User: What is the target, and where does the binder sit on it?

Expert: The target is a bacterial single Cache domain-containing protein. The site combines its largely hydrophobic N-terminal stretch with loops and helical segments carrying several charged side chains. All structures and binding outcomes here are computed predictions, not measurements.

User: The target sequence is MKLAHIVRSAVLVLLASTGLAFAQERGTIEEAKALVDKGLTHIKAVGNDKAFADFTDKESGKWVNKDLYVFVVKTDGTTVAHGANKGLIGKSLIELKDPNGKLFIKEMIDVGMKGSGMVEYSFTDPQTKKMAPKQSYVARVPGFDGIIGVGAYKK

The starting 90-residue minibinder is SLVALVSIVIALLERLKEAYENLKDDSEEKKEALKFIQWQIDNYRVLRRVFGDGDYEKEDPEAASMDKKFLEPIIEDIEEYIEEVKESLQ

This is the structural model for those sequences.
Amino acid sequence: MKLAHIVRSAVLVLLASTGLAFAQERGTIEEAKALVDKGLTHIKAVGNDKAFADFTDKESGKWVNKDLYVFVVKTDGTTVAHGANKGLIGKSLIELKDPNGKLFIKEMIDVGMKGSGMVEYSFTDPQTKKMAPKQSYVARVPGFDGIIGVGAYKK
Amino acid sequence: SLVALVSIVIALLERLKEAYENLKDDSEEKKEALKFIQWQIDNYRVLRRVFGDGDYEKEDPEAASMDKKFLEPIIEDIEEYIEEVKESLQ
Repeated sequence: MKLAHIVRSAVLVLLASTGLAFAQERGTIEEAKALVDKGLTHIKAVGNDKAFADFTDKESGKWVNKDLYVFVVKTDGTTVAHGANKGLIGKSLIELKDPNGKLFIKEMIDVGMKGSGMVEYSFTDPQTKKMAPKQSYVARVPGFDGIIGVGAYKK
Repeated sequence: SLVALVSIVIALLERLKEAYENLKDDSEEKKEALKFIQWQIDNYRVLRRVFGDGDYEKEDPEAASMDKKFLEPIIEDIEEYIEEVKESLQ
């Protein structure tokens, strides 16, 4: 029987893509990494509080590229910047799992706090409303107890 | 409200889970479906907590509006799946 596709309901929270207008172009993982690097430079230039507010300000258009946005998460899972949904500020998504049982937010924190790296997981694609492979590039924020990241859907 | 919509989704998923548990078939496909349903229940409970905490809808009403538009067709899909499973018990 066709059990694997019977419920295709998706996890909404990382879909908080309402400010991105469901961009028809997808950002690449190379562009996601570049946006993280640009974000780290910006944090050094203006400090944590200003930078996190800038990343969250989707109206400026400066920290969104195609369907890419910047997020910053503390090691306890608390969201402190989110370029697609500022309603998530102050909330923790650390317990979310992908369909394989991966706690992908927790893994992002673990990987980023070691320096930088890539995390792969399955997530709902807002354009198709189906689960799709996604990668996030994550990095430690120097002098801060958390990580910065940008995710990109795999082709 | 988003909390109310998510609560409906969770209740419907629990009904779908029960309908699947009542299938006489013990296939690996049934077991995988039950894990998938449970995975969704677990994640929607996390989302319900987030949507109900503080001023989520107030802080980003546009995001909340899109969340509602995403949830509404999921409710219809789950209702349809429940009926399909119940019909296979007949």

How do they meet?

Expert: Binder helix 2 lies against target E95 through P99, the region after it meets target N85 through K91, and helices 1, 2 and 4 reach the target's N-terminal stretch. Each design is made from the best so far, called the template, and compared with it.

User: What does L47→M + I78→S do?

Expert: Binder L47 in helix 2 grazes target L12, V13 and L96, while I78 in helix 4 has no stable contact. Predicted affinity is about unchanged, so the template stays. M47 rests against target L15 and S78 remains unengaged, suggesting that one flexible hydrophobic side chain can replace another at 47.

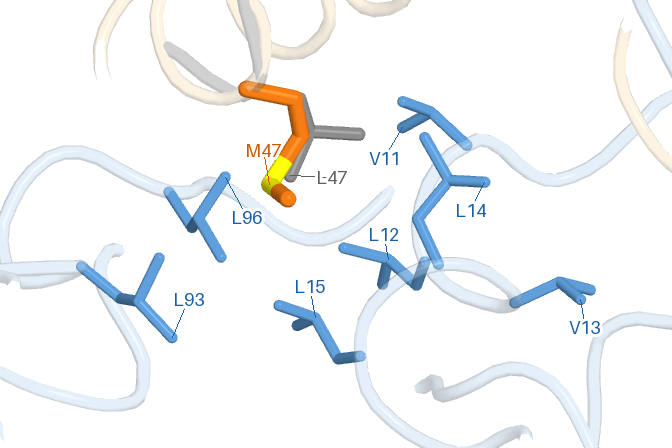
L47→M near target L12, V13, L15 and L96, with the old side chain gray, the new one orange and target residues blue. The close-ups each come from a single predicted structure, whose polar contacts are dashed; the discussion ignores those that don't recur across predictions.

User: And G52→A + M66→E?

Expert: Binder G52 in helix 2 has no lasting partner, and M66 in helix 4 lies against target T18 and F22. The prediction hardly moves. A52 adds no contact, E66 only brushes target A16 and T18, and binder Y56 leaves target L88. The methionine's packing seems dispensable.

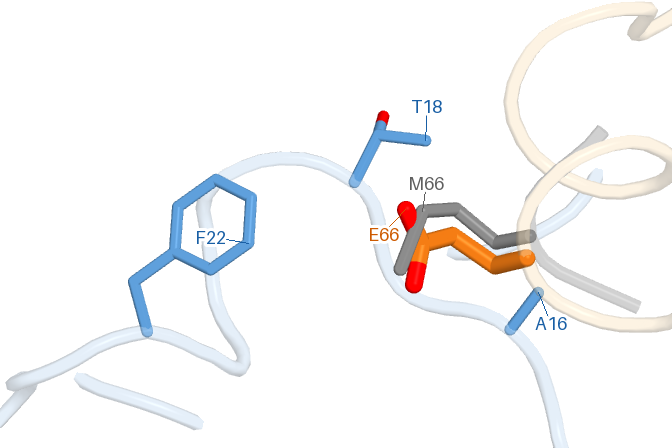
M66→E beside target A16, T18 and F22.

User: What about Y56→F + F70→Y?

Expert: Binder Y56 in helix 3 hydrogen-bonds to target N85 and touches G87 and L88. Binder F70 in helix 4 meets target L12 and K129. Predicted affinity decreases sharply. Lacking the hydroxyl, F56 loses the hydrogen bond, along with target L88, while Y70 keeps only target K129. A hydroxyl may be unwelcome near that hydrophobic L12, but either substitution could be responsible.

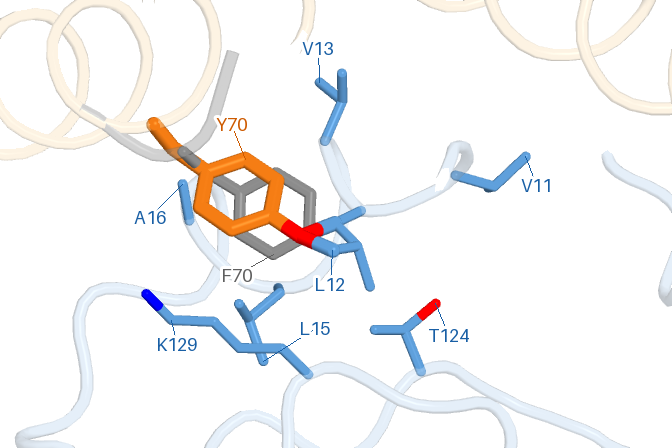
F70→Y with target L12, V13 and K129.

User: How does V46→L + L47→F fare?

Expert: In binder helix 2, V46 sits against target E95 and L96, and L47 lightly touches target L12, V13 and L96. The result is a large predicted loss. L46 adds target L93 and F47 reaches target L15, but binder D53 loses its backbone hydrogen bond and packing with target K91. Two larger neighbours may disturb how the helix sits.

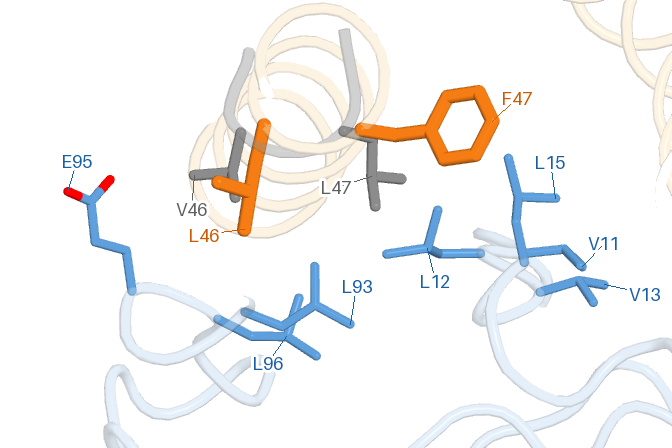
V46→L + L47→F among target L15, L93, E95 and L96.

User: What happens with Y44→L + Y56→M?

Expert: Binder Y44 in helix 2 has no consistent contact, whereas Y56 hydrogen-bonds to target N85. Predicted affinity decreases. L44 finds target V13, but M56 loses the bond and merely skims target N85 and G87. The new hydrophobic contact may not make up for what the tyrosines provide.

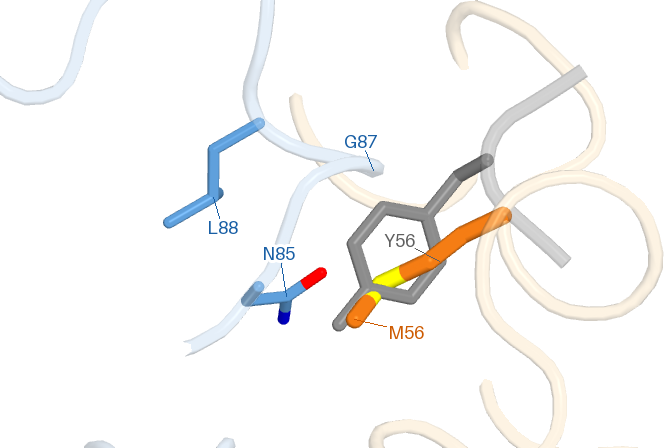
Y56→M beside target N85, G87 and L88.

User: And F36→L + Y81→E?

Expert: Binder F36 in helix 2 leans on target V7 and R8, and Y81 in helix 4 on target I6. Predicted affinity increases, and this design becomes the template. L36 only grazes target V7 and P99, while E81 keeps target I6. Binder L47 and F51 gain target L14, and binder D67 gains target V13. Less aromatic bulk may let the target's N-terminal stretch settle along the binder.

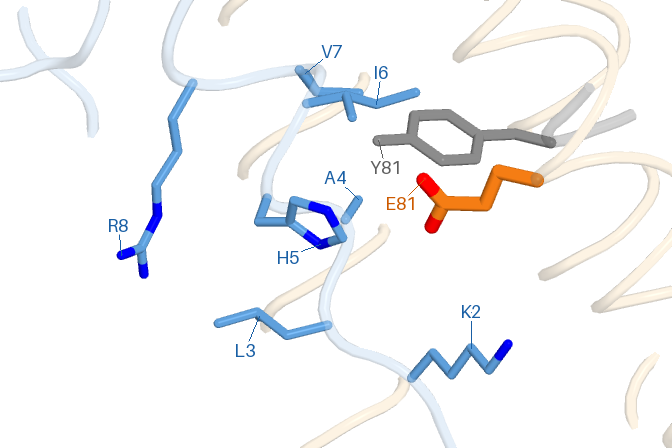
Y81→E near target L3, I6 and V7.

User: What comes of A63→N + D77→F?

Expert: Both lie in binder helix 4, where A63 touches target N85 and D77 has no regular partner. There is a predicted loss. N63 hydrogen-bonds to the backbone of target A84 and F77 meets target I6, yet binder D60 loses its salt bridge to target K58, and binder D67 and L71 leave target V13. The additions seem to displace more useful contacts.

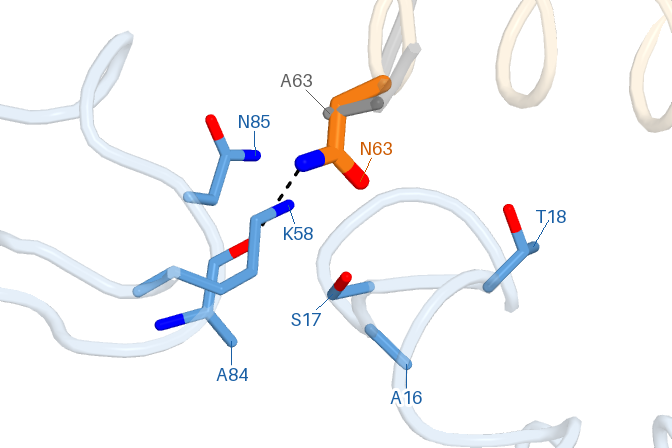
A63→N with target K58, A84 and N85.

User: How about Y20→H + Q40→I?

Expert: Binder Y20 in helix 1 rests on target M1, and Q40 in helix 2 brushes target I6 and S9 through V11. Predicted affinity falls steeply. H20 meets target L3, I40 meets target V7 and A10, and the binder shifts, losing its bridge to target K58. Replacing a polar amide with a branched hydrocarbon may encourage a poorer placement.

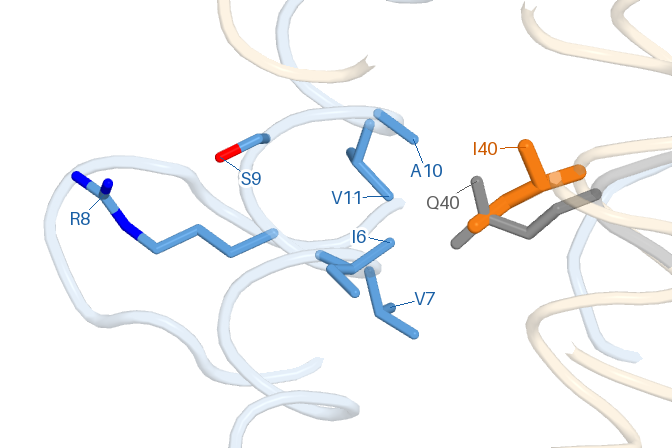
Q40→I beside target V7, S9, A10 and V11.

User: What does D60→L + E81→K do?

Expert: Binder D60, in a loop, pairs with target K58 and hydrogen-bonds to the backbone of target K86. Binder E81 touches target I6. This brings a large predicted loss. K81 still touches I6, but L60 keeps only packing against target K86, and the binder moves. Leucine can make neither polar interaction, a plausible cause, although the charge reversal at 81 may contribute.

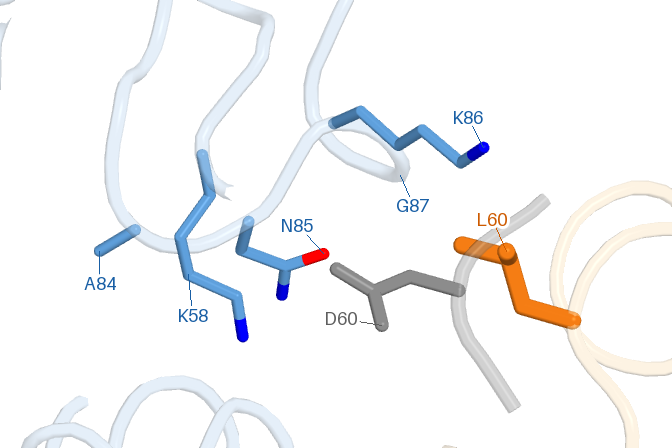
D60→L near target K58, N85 and K86.

User: And W39→G + E62→Q?

Expert: Binder W39 in helix 2 hydrogen-bonds to the backbone of target K97 and D98 and lies against P99 and M131. Binder E62 in helix 4 skims target S17 and K58. Predicted affinity stays about level, and the template is kept. G39 loses all the tryptophan's contacts, and Q62 just brushes target K58. Binder Y20 and L36 pick up target V7 and P99 respectively, but the contacts do not really explain this tolerance.

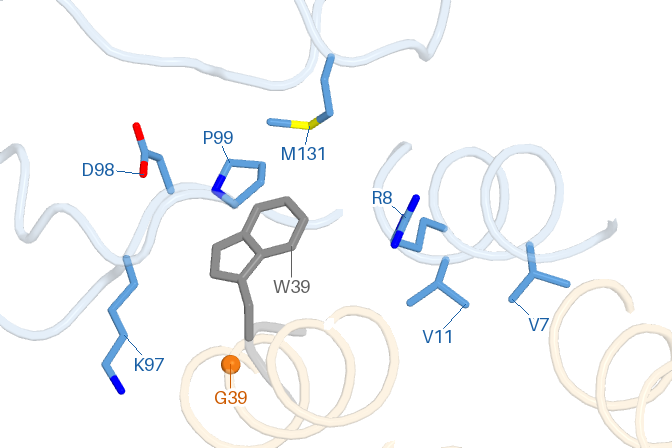
W39→G with target K97, D98, P99 and M131.

User: What about E32→N + E81→I?

Expert: Binder E32 in helix 2 has no stable contact, and E81 sits against target I6. No clear predicted change follows. N32 stays unengaged and I81 keeps target I6, so that contact apparently needs no negative charge.

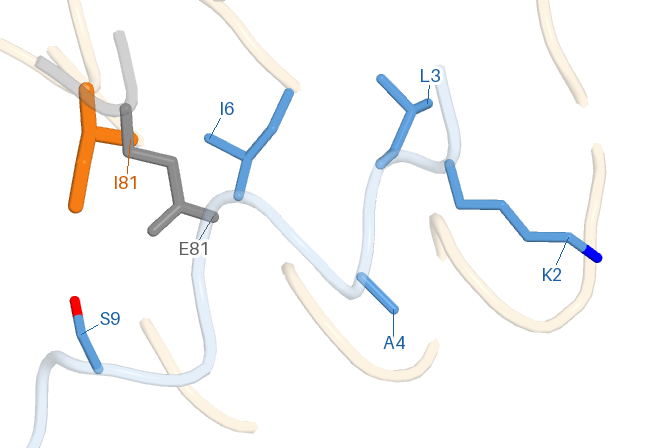
E81→I near target L3, I6 and S9.

User: How does Q40→E + E81→A fare?

Expert: Binder Q40 lightly touches target I6 and S9 through V11, and E81 rests on target I6. Predicted affinity decreases. E40 hydrogen-bonds to the backbone of target S9 and A10, but A81 loses its contact, as do binder D60 with target K58 and binder A63 with target N85. The new bonds may hold the target's N-terminal stretch less favorably, or alanine may be too short.

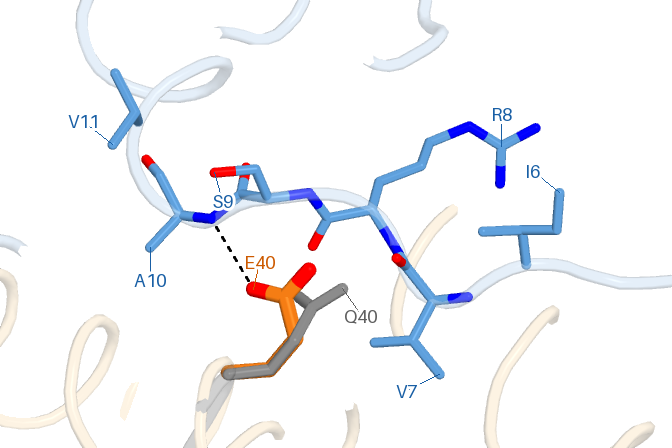
Q40→E beside target V7, S9 and A10.

User: And E32→T + E81→D?

Expert: Binder E32 again starts without a partner, and E81 against target I6. Predicted affinity is essentially the same. T32 makes no lasting contact and D81 only grazes target H5 and I6, suggesting that close packing at 81 is optional.

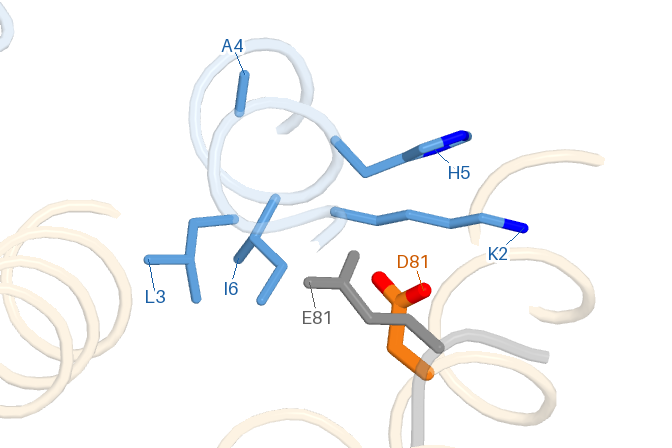
E81→D with target H5 and I6.

User: What happens with I37→V + E81→Y?

Expert: Binder I37 in helix 2 has no consistent contact, while E81 meets target I6. The prediction is roughly even with the template, which stays. V37 adds no contact, and Y81 touches target I6 and hydrogen-bonds to target S9. Since the original tyrosine returns at no evident cost, F36→L probably explains the earlier predicted gain, though I37→V clouds the comparison.

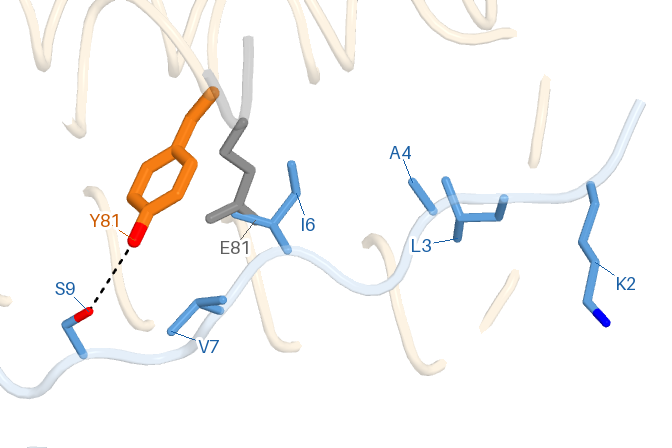
E81→Y near target I6 and S9.

User: How about F51→Y + D67→S?

Expert: Binder F51 in helix 2 lies against target V13 and L14. Binder D67 in helix 4 touches target V13 and hydrogen-bonds to target S17. The pair gives a predicted loss. Both new residues only skim target L14, and S67 loses the bond to target S17. An added hydroxyl and a shorter side chain may together loosen the hold on this hydrophobic stretch.

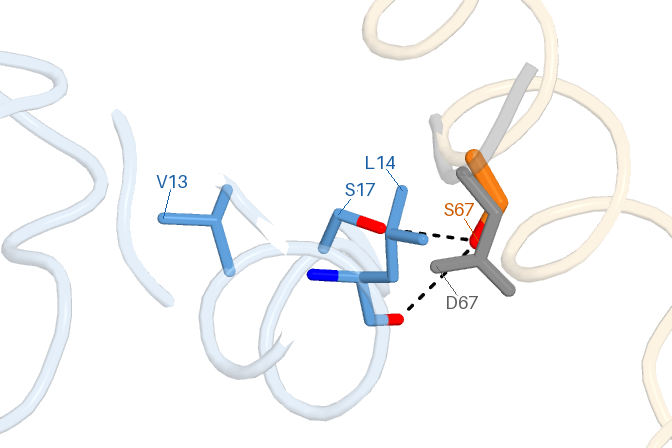
D67→S beside target V13, L14 and S17.

User: What does K35→Y + Y56→A do?

Expert: Binder K35 in helix 2 brushes target P99, while Y56 hydrogen-bonds to target N85 and touches target G87. There is a predicted gain, making this design the template. Y35 hydrogen-bonds to the backbone of target P99, and A56 keeps only target G87. The binder repositions, so its Q40 and Y44 bond to the backbone of target V11 and L12 respectively, and its L47 meets target L15. A new anchor and less bulk may jointly permit this fit.

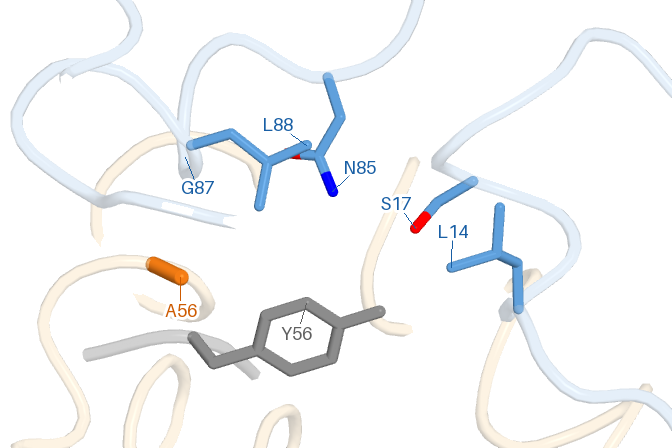
Y56→A with target N85, G87 and L88.

User: And A56→N + F70→Y?

Expert: Binder A56 rests on target G87, and F70 on target L12 and P126. Predicted affinity drops substantially. N56 only grazes target K91, Y70 only grazes target V13 and S17, and the bonds from binder Q40 and Y44 to the target backbone disappear. F70→Y again accompanies a large predicted loss, which casts suspicion on its hydroxyl, but position 56 changes in both cases.

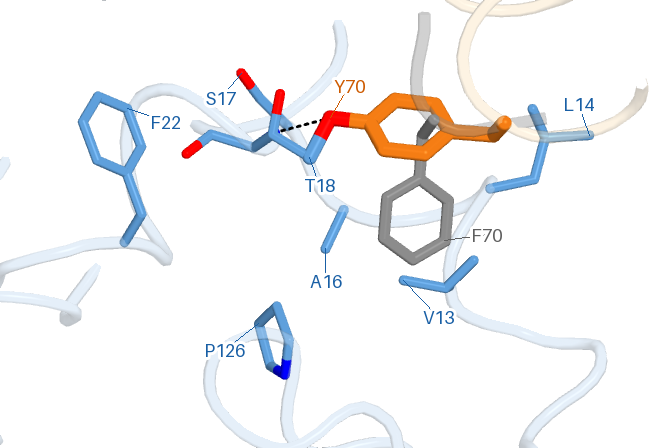
F70→Y near target V13, S17 and P126.

User: What about L36→Q + D60→H?

Expert: Binder L36 touches target V7, and D60 engages target K58 and K86. The predicted loss is large. Q36 keeps target V7, and H60 keeps the bond to the backbone of target K86 but not the salt bridge. The binder shifts, and its Y44 loses the bond to target L12. The missing negative charge is a likely reason, though added polarity at 36 could also matter.

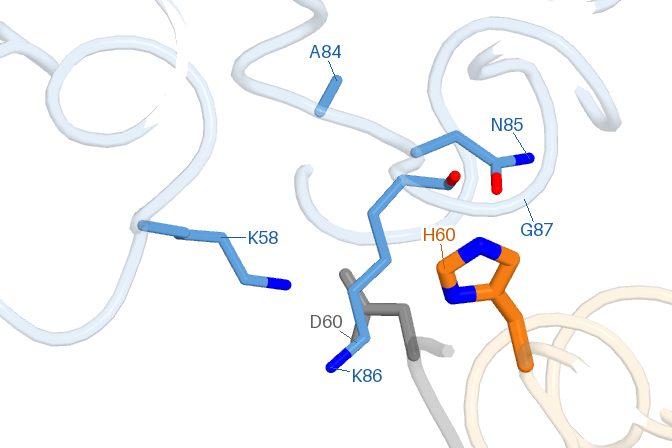
D60→H beside target K58, K86 and G87.

User: Which design is best overall?

Expert: The one carrying K35→Y + F36→L + Y56→A + Y81→E. Its predicted affinity is higher than the starting design's, and its interface is modelled with confidence.

Its sequence is SLVALVSIVIALLERLKEAYENLKDDSEEKKEALYLIQWQIDNYRVLRRVFGDGDAEKEDPEAASMDKKFLEPIIEDIEEEIEEVKESLQ

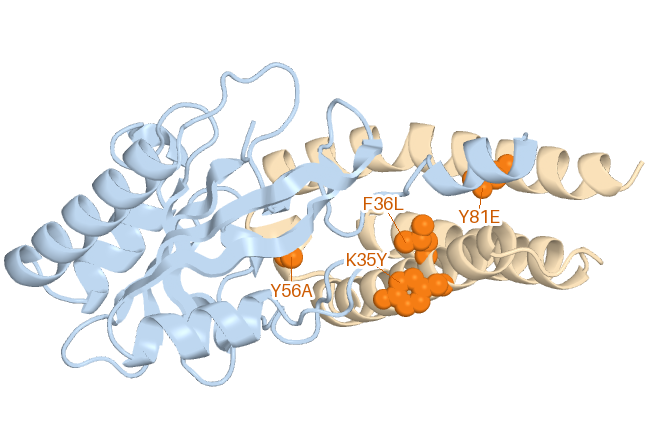
The whole final complex, with the target pale blue, the binder pale orange and side chains that differ from the start as orange spheres.

User: So what does this target want from a binder?

Expert: The predictions favor hydrophobic side chains along the target's N-terminal stretch: binder L36 against target V7, binder L47 and F51 against target L15, and binder F70 against target L12. Polar groups secure the target's backbone, with binder Y35, Q40, N43 and Y44 bonding to target P99, V11, K97 and L12 respectively. Binder D60 offers a negative charge to target K58, while binder R49 and D53 pair with target E95 and K91. A small residue at binder position 56 is favored in the company of Y35.

Binder position 81 accepts varied side chains, and even the well-connected W39 appears replaceable in an earlier template. Because the substitutions come in pairs, individual preferences remain inferences. With that caution, the predictions argue against removing the binder's charge at 60, replacing its Q40, adding hydroxyls to its F51 or F70, or enlarging 46 and 47 together.